Biochemist: The target is a bacterial RelE/ParE family toxin from a type II toxin-antitoxin system: MQIKILSSAESDLEEGYGFYAANSLELADYFLDSLYSDIGSLAIYGGIHPIIFGYYRLVSKRFPFAVYYRMSQNIVLVMAVLDCRRNPSWIHKRLMQS

The starting design is a 75-residue minibinder: MAREIFKKFYEKLSKGKDPLEAFNQFLIELFKAGLREKFDKSVELFNEKIFEEDYEFLGEFLEKMREEFKKIINQ

The two are predicted to dock like this:
């Protein structure tokens, strides 16, 4: 399967990276490497994750973040990468605006 | 070192500090102290449990998880 990371999800990753980089560049690199590895797994596992608010939700292995994606014609569209600690209503609203 | 990081985390929660900030600092301190395995296990536990419970507030969730985090720290 082909994976496309939409600009909204790229911005989410940049925001997370910036947060961790203010504390430790090594941690920020670990965050980004971990999240890209999680997203990369969707080439094989796309479509097996639970559906939340109309999106598949892949929970990151290494960080308290979740990857929200949809599938269209064997393409994985990564829509958002959001902090699991955020208010569920905020996450729902964010995903409805994607 | 791990026990002091754990103790500081829960002291912040008991004093009513922002749970998101307190948990972030707990994880960051574990990582910066070179306690990568405890960092990884703490995140894994959090991610496993946060979606199993209907918690309205992060602070209540973290207080319920105290003993499970303590087990990770004391390994």
């Amino acid at each position: 399967m082909q994976i496309k990371i939409l600009s909204s999800a790229e911005s989410d990753l940049e925001e997370g990276y910036g947060f961790y980089a203010a504390n430790s560049l090594e941690l920020a690199d670990y965050f980004l490497d971990s999240l890209y590895s999680d997203i990369g797994s969707l080439a094989i596992y796309g479509g097996i994750h639970p559906i939340i608010f109309g999106y598949y939700r892949l929970v990151s292995k290494r960080f308290p973040f979740a990857v929200y994606y949809r599938m269209s014609q064997n393409i994985v569209l990564v829509m958002a990468v959001l902090d699991c600690r955020r208010n569920p209503s905020w996450i729902h609203k964010r995903l409805m605006q994607s | 070192m791990a026990r002091e990081i754990f103790k500081k985390f829960y002291e912040k929660l008991s004093k009513g500090k922002d749970p998101l900030e307190a948990f972030n600092q707990f994880l960051i301190e574990l990582f910066k102290a070179g306690l990568r395995e405890k960092f990884d296990k703490s995140v894994e536990l959090f991610n496993e449990k946060i979606f199993e419970e209907d918690y309205e507030f992060l602070g209540e969730f973290l207080e319920k998880m105290r003993e499970e985090f303590k087990k990770i720290i004391n390994q």

What does the site look like?

Structural biologist: The target offers nonpolar surface at Phe19, Leu27, Tyr30, Val59, Phe63 and Pro64, alongside charged residues including Arg57, Arg62, Asp83 and Arg85. The binder meets it mainly with helices 2 and 3. None of these binders has been made or assayed; structures and binding effects alike are predicted.

Biochemist: What is your best estimate: does Phe39Leu strengthen, weaken or preserve binding?

Structural biologist: It weakens it greatly, by this estimate. Phe39, on helix 3, rests against target Leu27, Tyr30 and Phe63. Leucine keeps no lasting contact, probably lacking the ring's reach. The starting design remains our reference, the best so far.

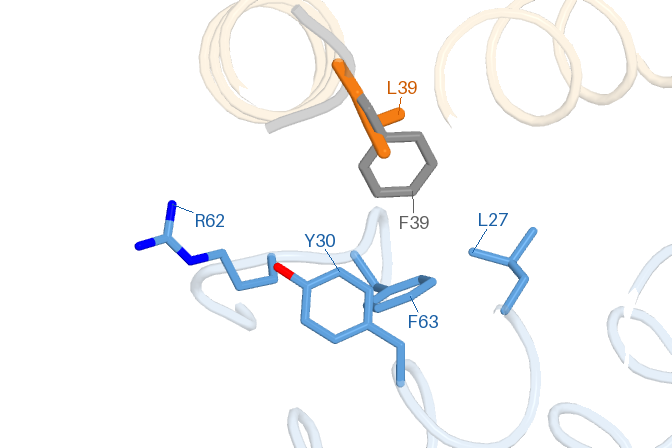
Phe39Leu, with the old side chain gray, the new one orange, and target Leu27, Tyr30, Arg62 and Phe63 blue. Here and below, any dashes link polar atoms that lie close in one sampled model; a bond that most other predictions lack is treated as absent in the text.

Biochemist: Does the Asn24Ser design bind less or more avidly than the reference?

Structural biologist: More avidly, the prediction says, so it becomes the reference. Serine, on helix 2, keeps asparagine's contact with target Phe19 and hydrogen bond to Arg85. Its smaller size may let neighbors settle closer: binder Leu20 now reaches target Arg86, binder Ile28 meets target Tyr20, and binder Lys32 hydrogen-bonds to the backbone of target Asn23.

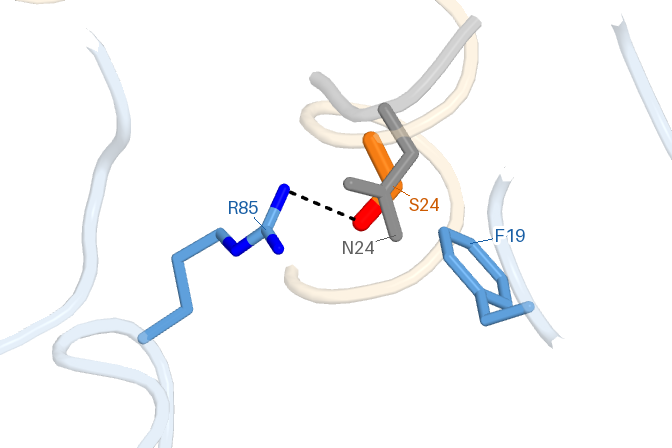
Asn24Ser beside target Phe19 and Arg85.

Biochemist: Does Leu20Tyr do anything to binding at all?

Structural biologist: Not really; it is predicted to be neutral, and the reference stays. Leu20, on helix 2, lies against target Arg85 and Arg86. Tyrosine keeps Arg85 and exchanges Arg86 for packing and a hydrogen bond with Asp83, apparently an even trade.

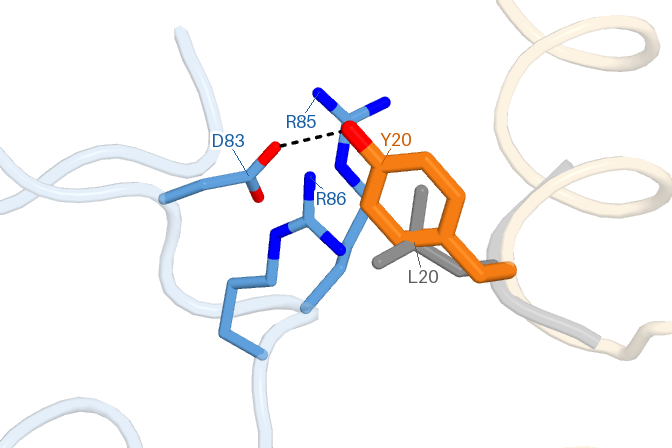
Leu20Tyr beside target Asp83, Arg85 and Arg86.

Biochemist: True or false: with Phe23Trp and Gln25Asn, the design no longer binds as well as the reference.

Structural biologist: True, predicted binding is far weaker. On helix 2, tryptophan retains phenylalanine's contact with target Arg85, while asparagine loses glutamine's faint touch on target Asn23. Binder Leu20 and Ile28 also lose contacts. The larger ring may displace the helix, but neither swap can be blamed individually.

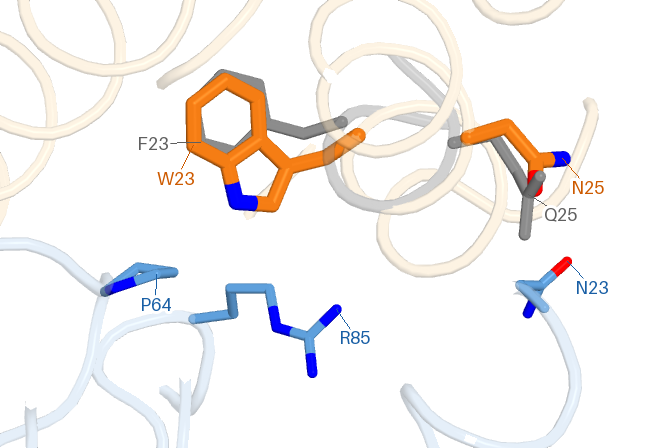
Phe23Trp and Gln25Asn with target Asn23, Pro64 and Arg85.

Biochemist: Does Phe51Ile reduce affinity?

Structural biologist: Yes, computed affinity falls sharply. Phe51, on helix 3, spans target Arg57, Val59 and Cys84. Isoleucine reaches only Val59, suggesting that the broad ring matters in this reference.

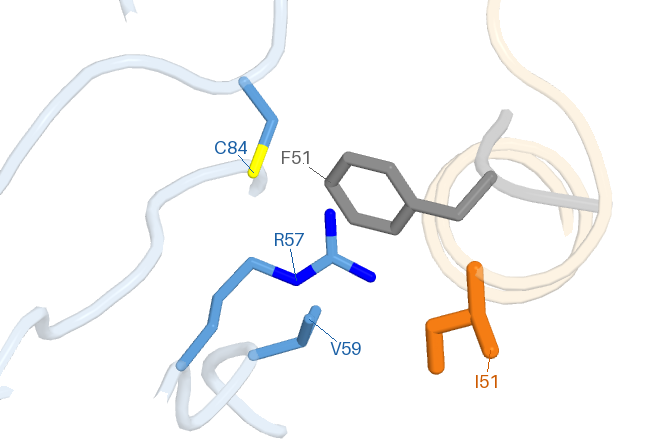
Phe51Ile beside target Arg57, Val59 and Cys84.

Biochemist: Is the Ser14Gly design a weaker or stronger partner?

Structural biologist: Neither, as modelled, so serine stays. This helix 1 position has no persistent contact with the target either way.

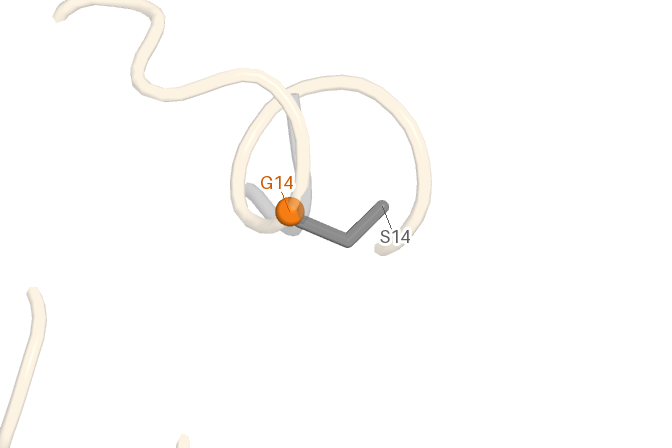
Ser14Gly, with no target residue near enough to draw.

Biochemist: Would you estimate that Phe46Met strengthens, weakens or preserves binding?

Structural biologist: It weakens it substantially, by this estimate. Phe46, on helix 3, touches target Pro64, Cys84 and Arg85; methionine keeps only Arg85. Binder Ile50 gains contact with that arginine, but a flexible chain seems a poor substitute for the flat ring.

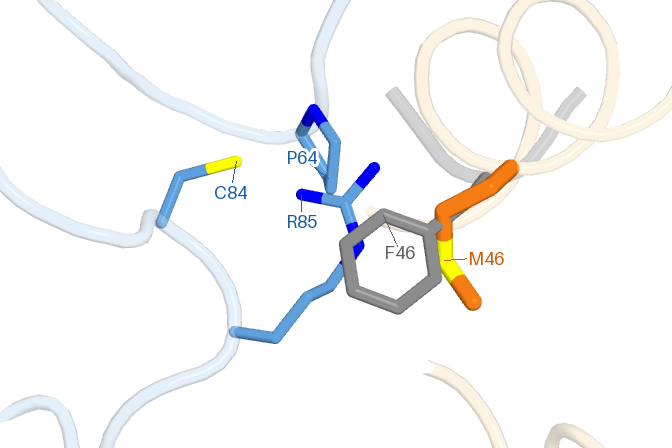
Phe46Met beside target Pro64, Cys84 and Arg85.

Biochemist: Does the Phe51Asp design bind less or more avidly?

Structural biologist: Far less avidly, in the prediction. Aspartate gives up the ring's contacts with target Arg57, Val59 and Cys84. It could in principle pair with the arginine, but no steady salt bridge appears, and it offers little nonpolar surface.

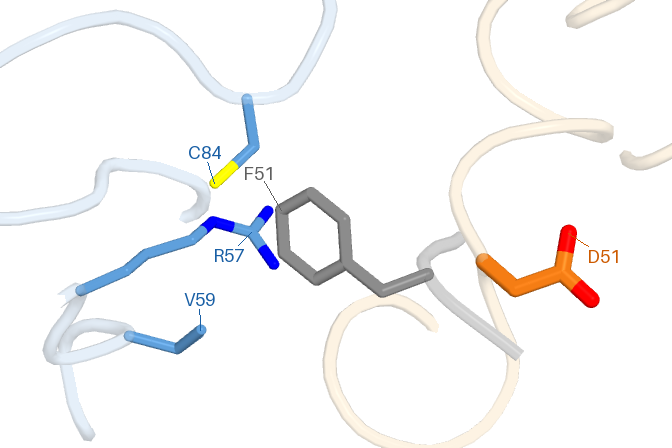
Phe51Asp beside target Arg57, Val59 and Cys84.

Biochemist: Does Val43Gln affect binding at all?

Structural biologist: Yes, it greatly weakens predicted binding. Val43, on helix 3, nestles against target Arg62, Phe63 and Pro64. Glutamine keeps those contacts and adds a hydrogen bond to the Arg62 backbone. That bond may not repay the cost of fitting a longer, polar side chain here.

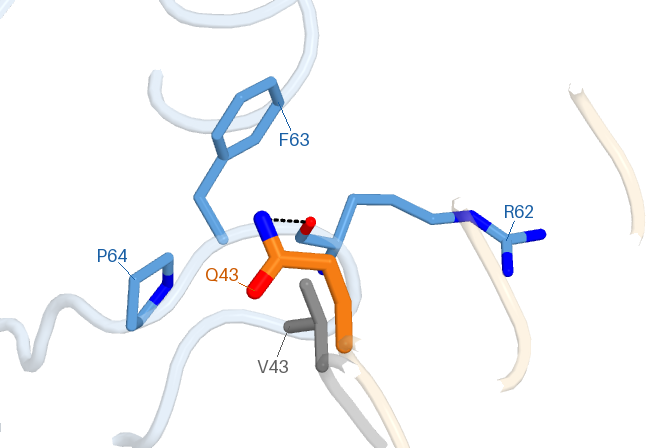
Val43Gln beside target Arg62, Phe63 and Pro64.

Biochemist: True or false: Leu20Gly leaves the design binding less well than the reference.

Structural biologist: True, much less well, as computed. Leucine lies along target Arg85 and Arg86, whereas glycine only grazes Arg85. Removing the side chain probably costs packing and may also loosen the helix.

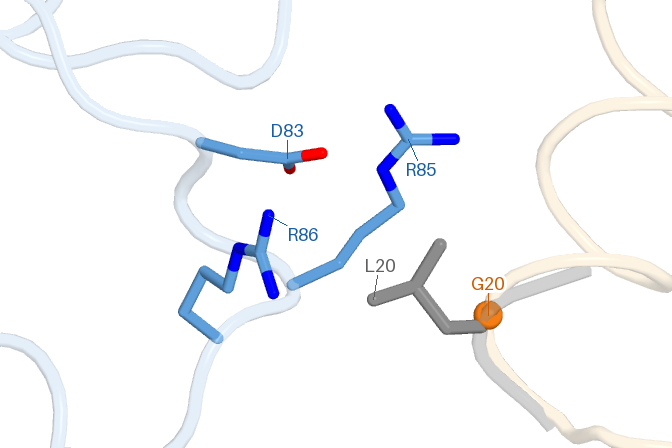
Leu20Gly beside target Asp83, Arg85 and Arg86.

Biochemist: Does Val43Thr lower affinity?

Structural biologist: Yes, modelled affinity drops steeply. Threonine is about valine's size, yet snug packing on target Arg62, Phe63 and Pro64 becomes a light brush with Lys61 and Arg62. The binder shifts, and its Phe23 and Ser24 lose target Arg85. A hydroxyl replacing a methyl seems poorly tolerated here.

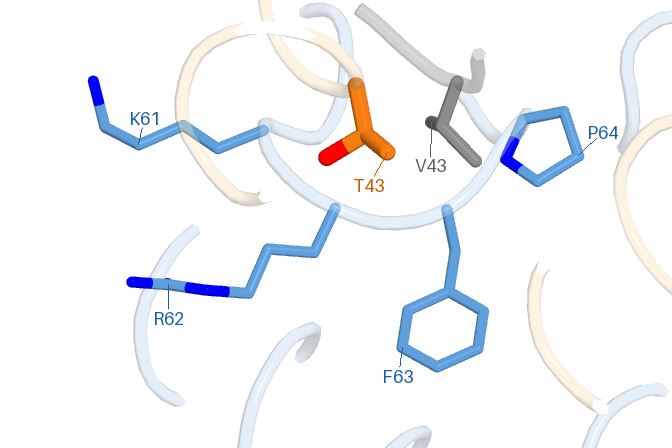
Val43Thr beside target Lys61, Arg62, Phe63 and Pro64.

Biochemist: Do Phe31Met and Phe46Met together make a weaker or stronger partner?

Structural biologist: A far weaker one, by prediction. In the reference, Phe31 on helix 2 covers target Glu26, Leu27 and Tyr30, while binder Phe46 meets target Pro64, Cys84 and Arg85. The new design cannot be placed reliably, so its contacts are unknown. Phe46Met is already costly alone, leaving the effect of Phe31Met unclear.

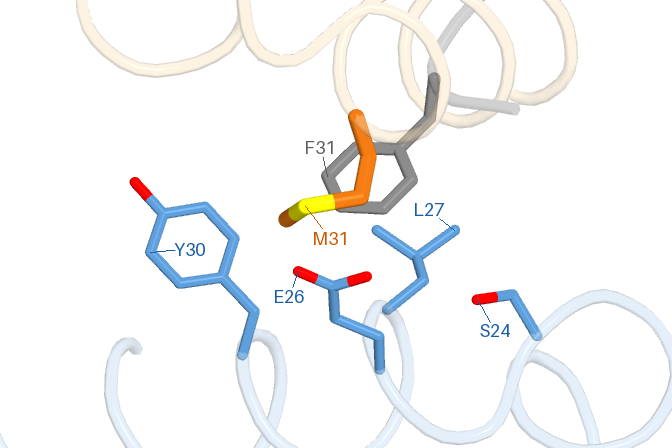
Phe31Met with target Ser24, Glu26, Leu27 and Tyr30.

Biochemist: What is your estimate for Val43Ala: stronger, weaker or preserved binding?

Structural biologist: Much weaker, by this estimate. Alanine loses target Pro64 and scarcely reaches Arg62 and Phe63. Being nonpolar is apparently insufficient without valine's bulk.

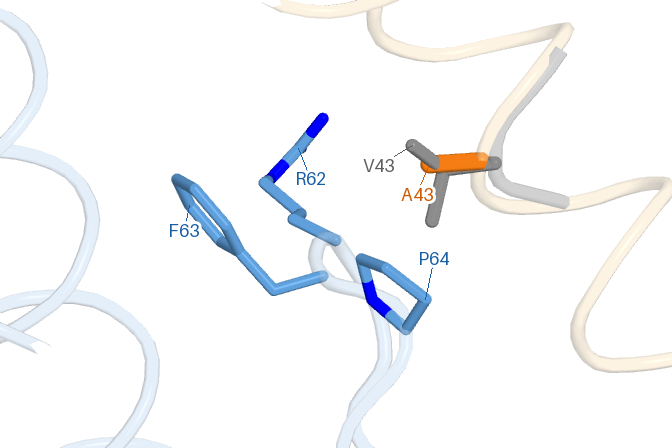
Val43Ala beside target Arg62, Phe63 and Pro64.

Biochemist: Would the Asn47Leu design bind less or more avidly?

Structural biologist: Far less avidly, according to the prediction. Asn47, on helix 3, touches target Val59 and hydrogen-bonds to the backbones of Ser60 and Phe63. No trustworthy arrangement emerges for leucine, but its side chain cannot make those bonds, a likely cause.

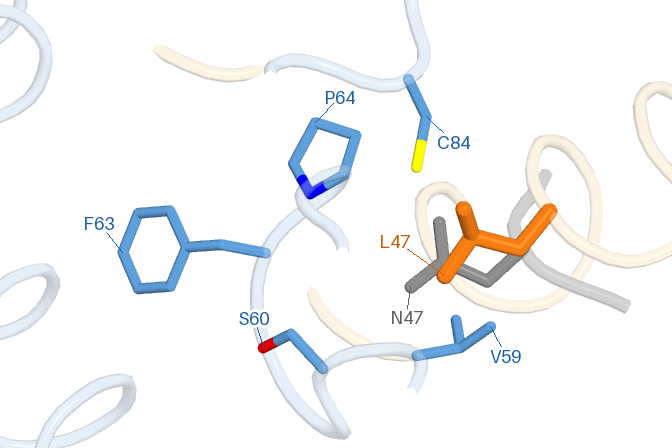
Asn47Leu with target Val59, Ser60, Phe63, Pro64 and Cys84.

Biochemist: Does Leu58Lys do anything to binding?

Structural biologist: Yes, it is predicted to weaken it severely. Leu58, on helix 4, leans on target Arg85. Lysine loses that contact, perhaps through repulsion between positive charges. Binder Phe57 meets the arginine instead, apparently without compensating.

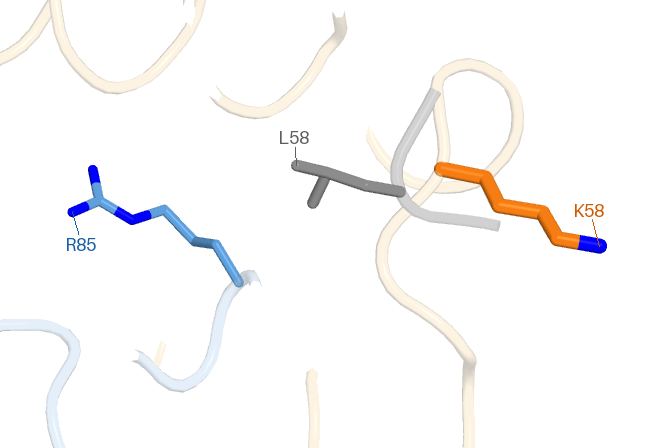
Leu58Lys beside target Arg85.

Biochemist: True or false: with Phe51Trp, binding falls short of the reference.

Structural biologist: True, predicted binding is weaker, though the drop is smaller than with isoleucine or aspartate. Tryptophan retains target Arg57, Val59 and Cys84, which may limit the damage. Binder Lys32 loses its bond to target Asn23, but the contacts otherwise leave the decline unexplained.

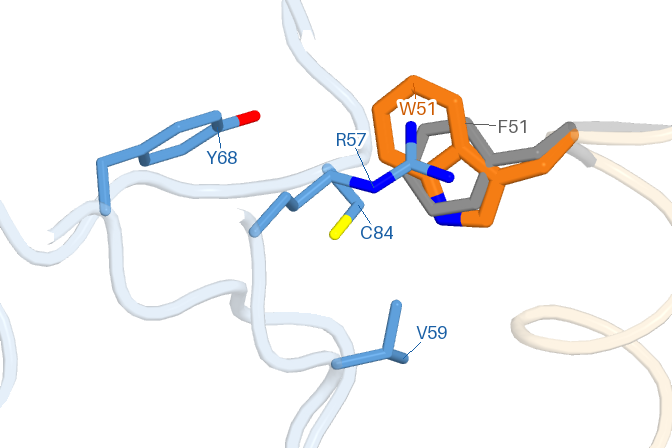
Phe51Trp beside target Arg57, Val59, Tyr68 and Cys84.

Biochemist: Do Phe31Arg and Val43Asp together reduce affinity?

Structural biologist: Yes, expected affinity decreases greatly. Both swaps put charges where nonpolar side chains meet the target, around its Leu27 and Tyr30 and its Phe63 and Pro64, respectively. Burying those charges could be costly, but no dependable complex emerges, and the effects cannot be separated.

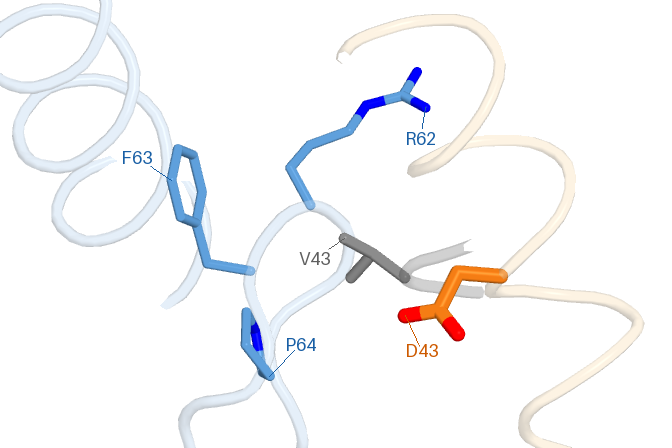
Val43Asp laid onto the earlier design's pose, beside target Arg62, Phe63 and Pro64.

Biochemist: Is the design combining Leu20Tyr and Phe51Ile a weaker or stronger partner?

Structural biologist: Stronger, the prediction suggests, and both swaps join Asn24Ser in the reference. As in the single swaps, binder Tyr20 trades target Arg86 for a hydrogen bond and packing with Asp83, while binder Ile51 keeps only target Val59. Now, however, binder Asp54 forms a salt bridge with target Arg57, and binder Tyr55 hydrogen-bonds to the backbones of target Cys84 and Arg85. Despite some losses along helix 2, these gains may explain how a neutral swap and a very harmful one help together.

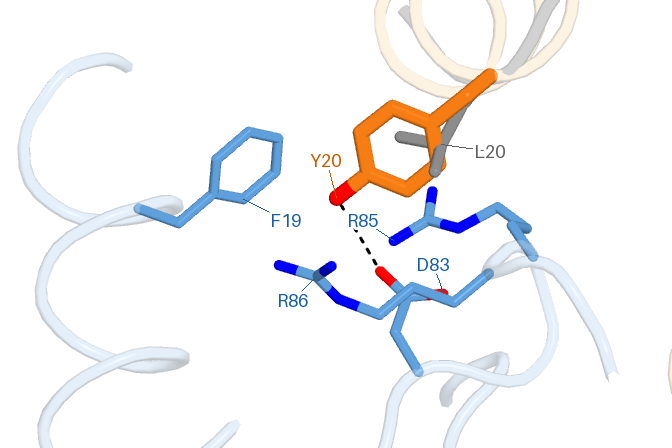
Leu20Tyr beside target Phe19, Asp83, Arg85 and Arg86.

Biochemist: By your best estimate, does Ile50Tyr strengthen, weaken or preserve binding?

Structural biologist: It strengthens it, by this estimate, and is kept. Ile50, on helix 3, only skims target Arg57, Val59 and Cys84, and tyrosine just brushes Cys84, so the benefit is probably indirect. Binder Ile51 gains contact with target Pro64 and uses its own backbone to hydrogen-bond to target Arg57, while binder Ile28 regains target Leu27. Against that, binder Tyr55 loses its bonds to the target backbone, and binder Phe46 loses target Cys84.

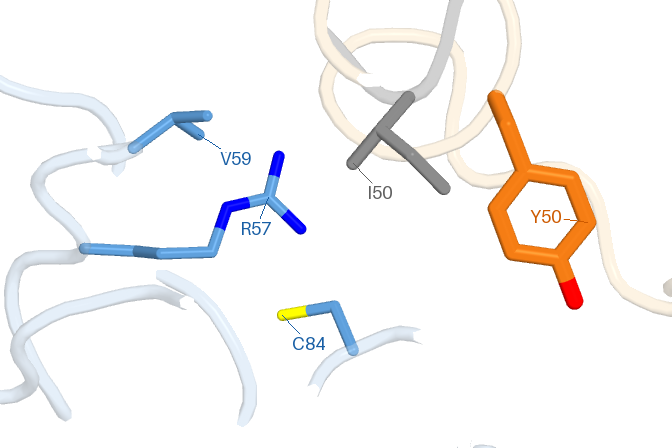
Ile50Tyr beside target Arg57, Val59 and Cys84.

Biochemist: Which design is best overall?

Structural biologist: The one carrying Leu20Tyr, Asn24Ser, Ile50Tyr and Phe51Ile: MAREIFKKFYEKLSKGKDPYEAFSQFLIELFKAGLREKFDKSVELFNEKYIEEDYEFLGEFLEKMREEFKKIINQ

It is predicted to bind far better than the start, with a confidently modelled interface.

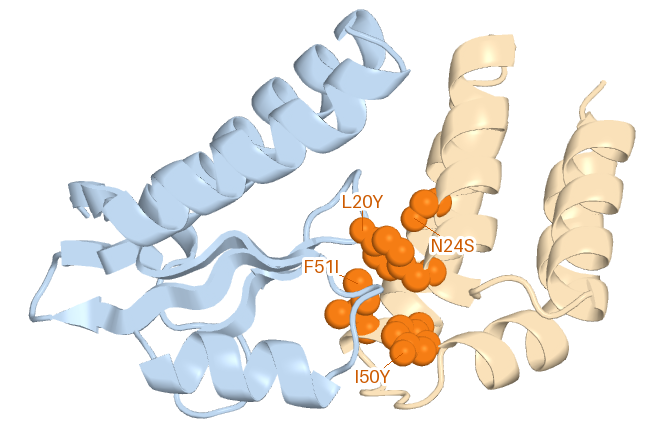
The final complex, with the target pale blue, the binder pale orange and side chains that differ from the start as orange spheres.

Biochemist: So what does this target want from a binder?

Structural biologist: The predictions favor a closely fitted helix 3: phenylalanine at 39 against target Leu27, Tyr30 and Phe63, phenylalanine at 46 against target Pro64 and Arg85, and asparagine at 47 to bond with the target backbone. At binder position 43 they favor valine over smaller or more polar side chains.

Around target Arg85, they favor a binder with leucine or tyrosine at 20, serine at 24 and leucine at 58. Binder Phe23 and Phe31 also sit in the interface, though no single swap isolates their worth. Position 51 depends on context: phenylalanine fares best alongside binder Leu20, but isoleucine works with binder Tyr20, where binder Asp54 pairs with target Arg57. Tyrosine at 50 helps in that setting.

They argue against trimming the rings at 39 and 46, removing the side chain at 20, losing the amide at 47, or introducing aspartate at 51 or lysine at 58.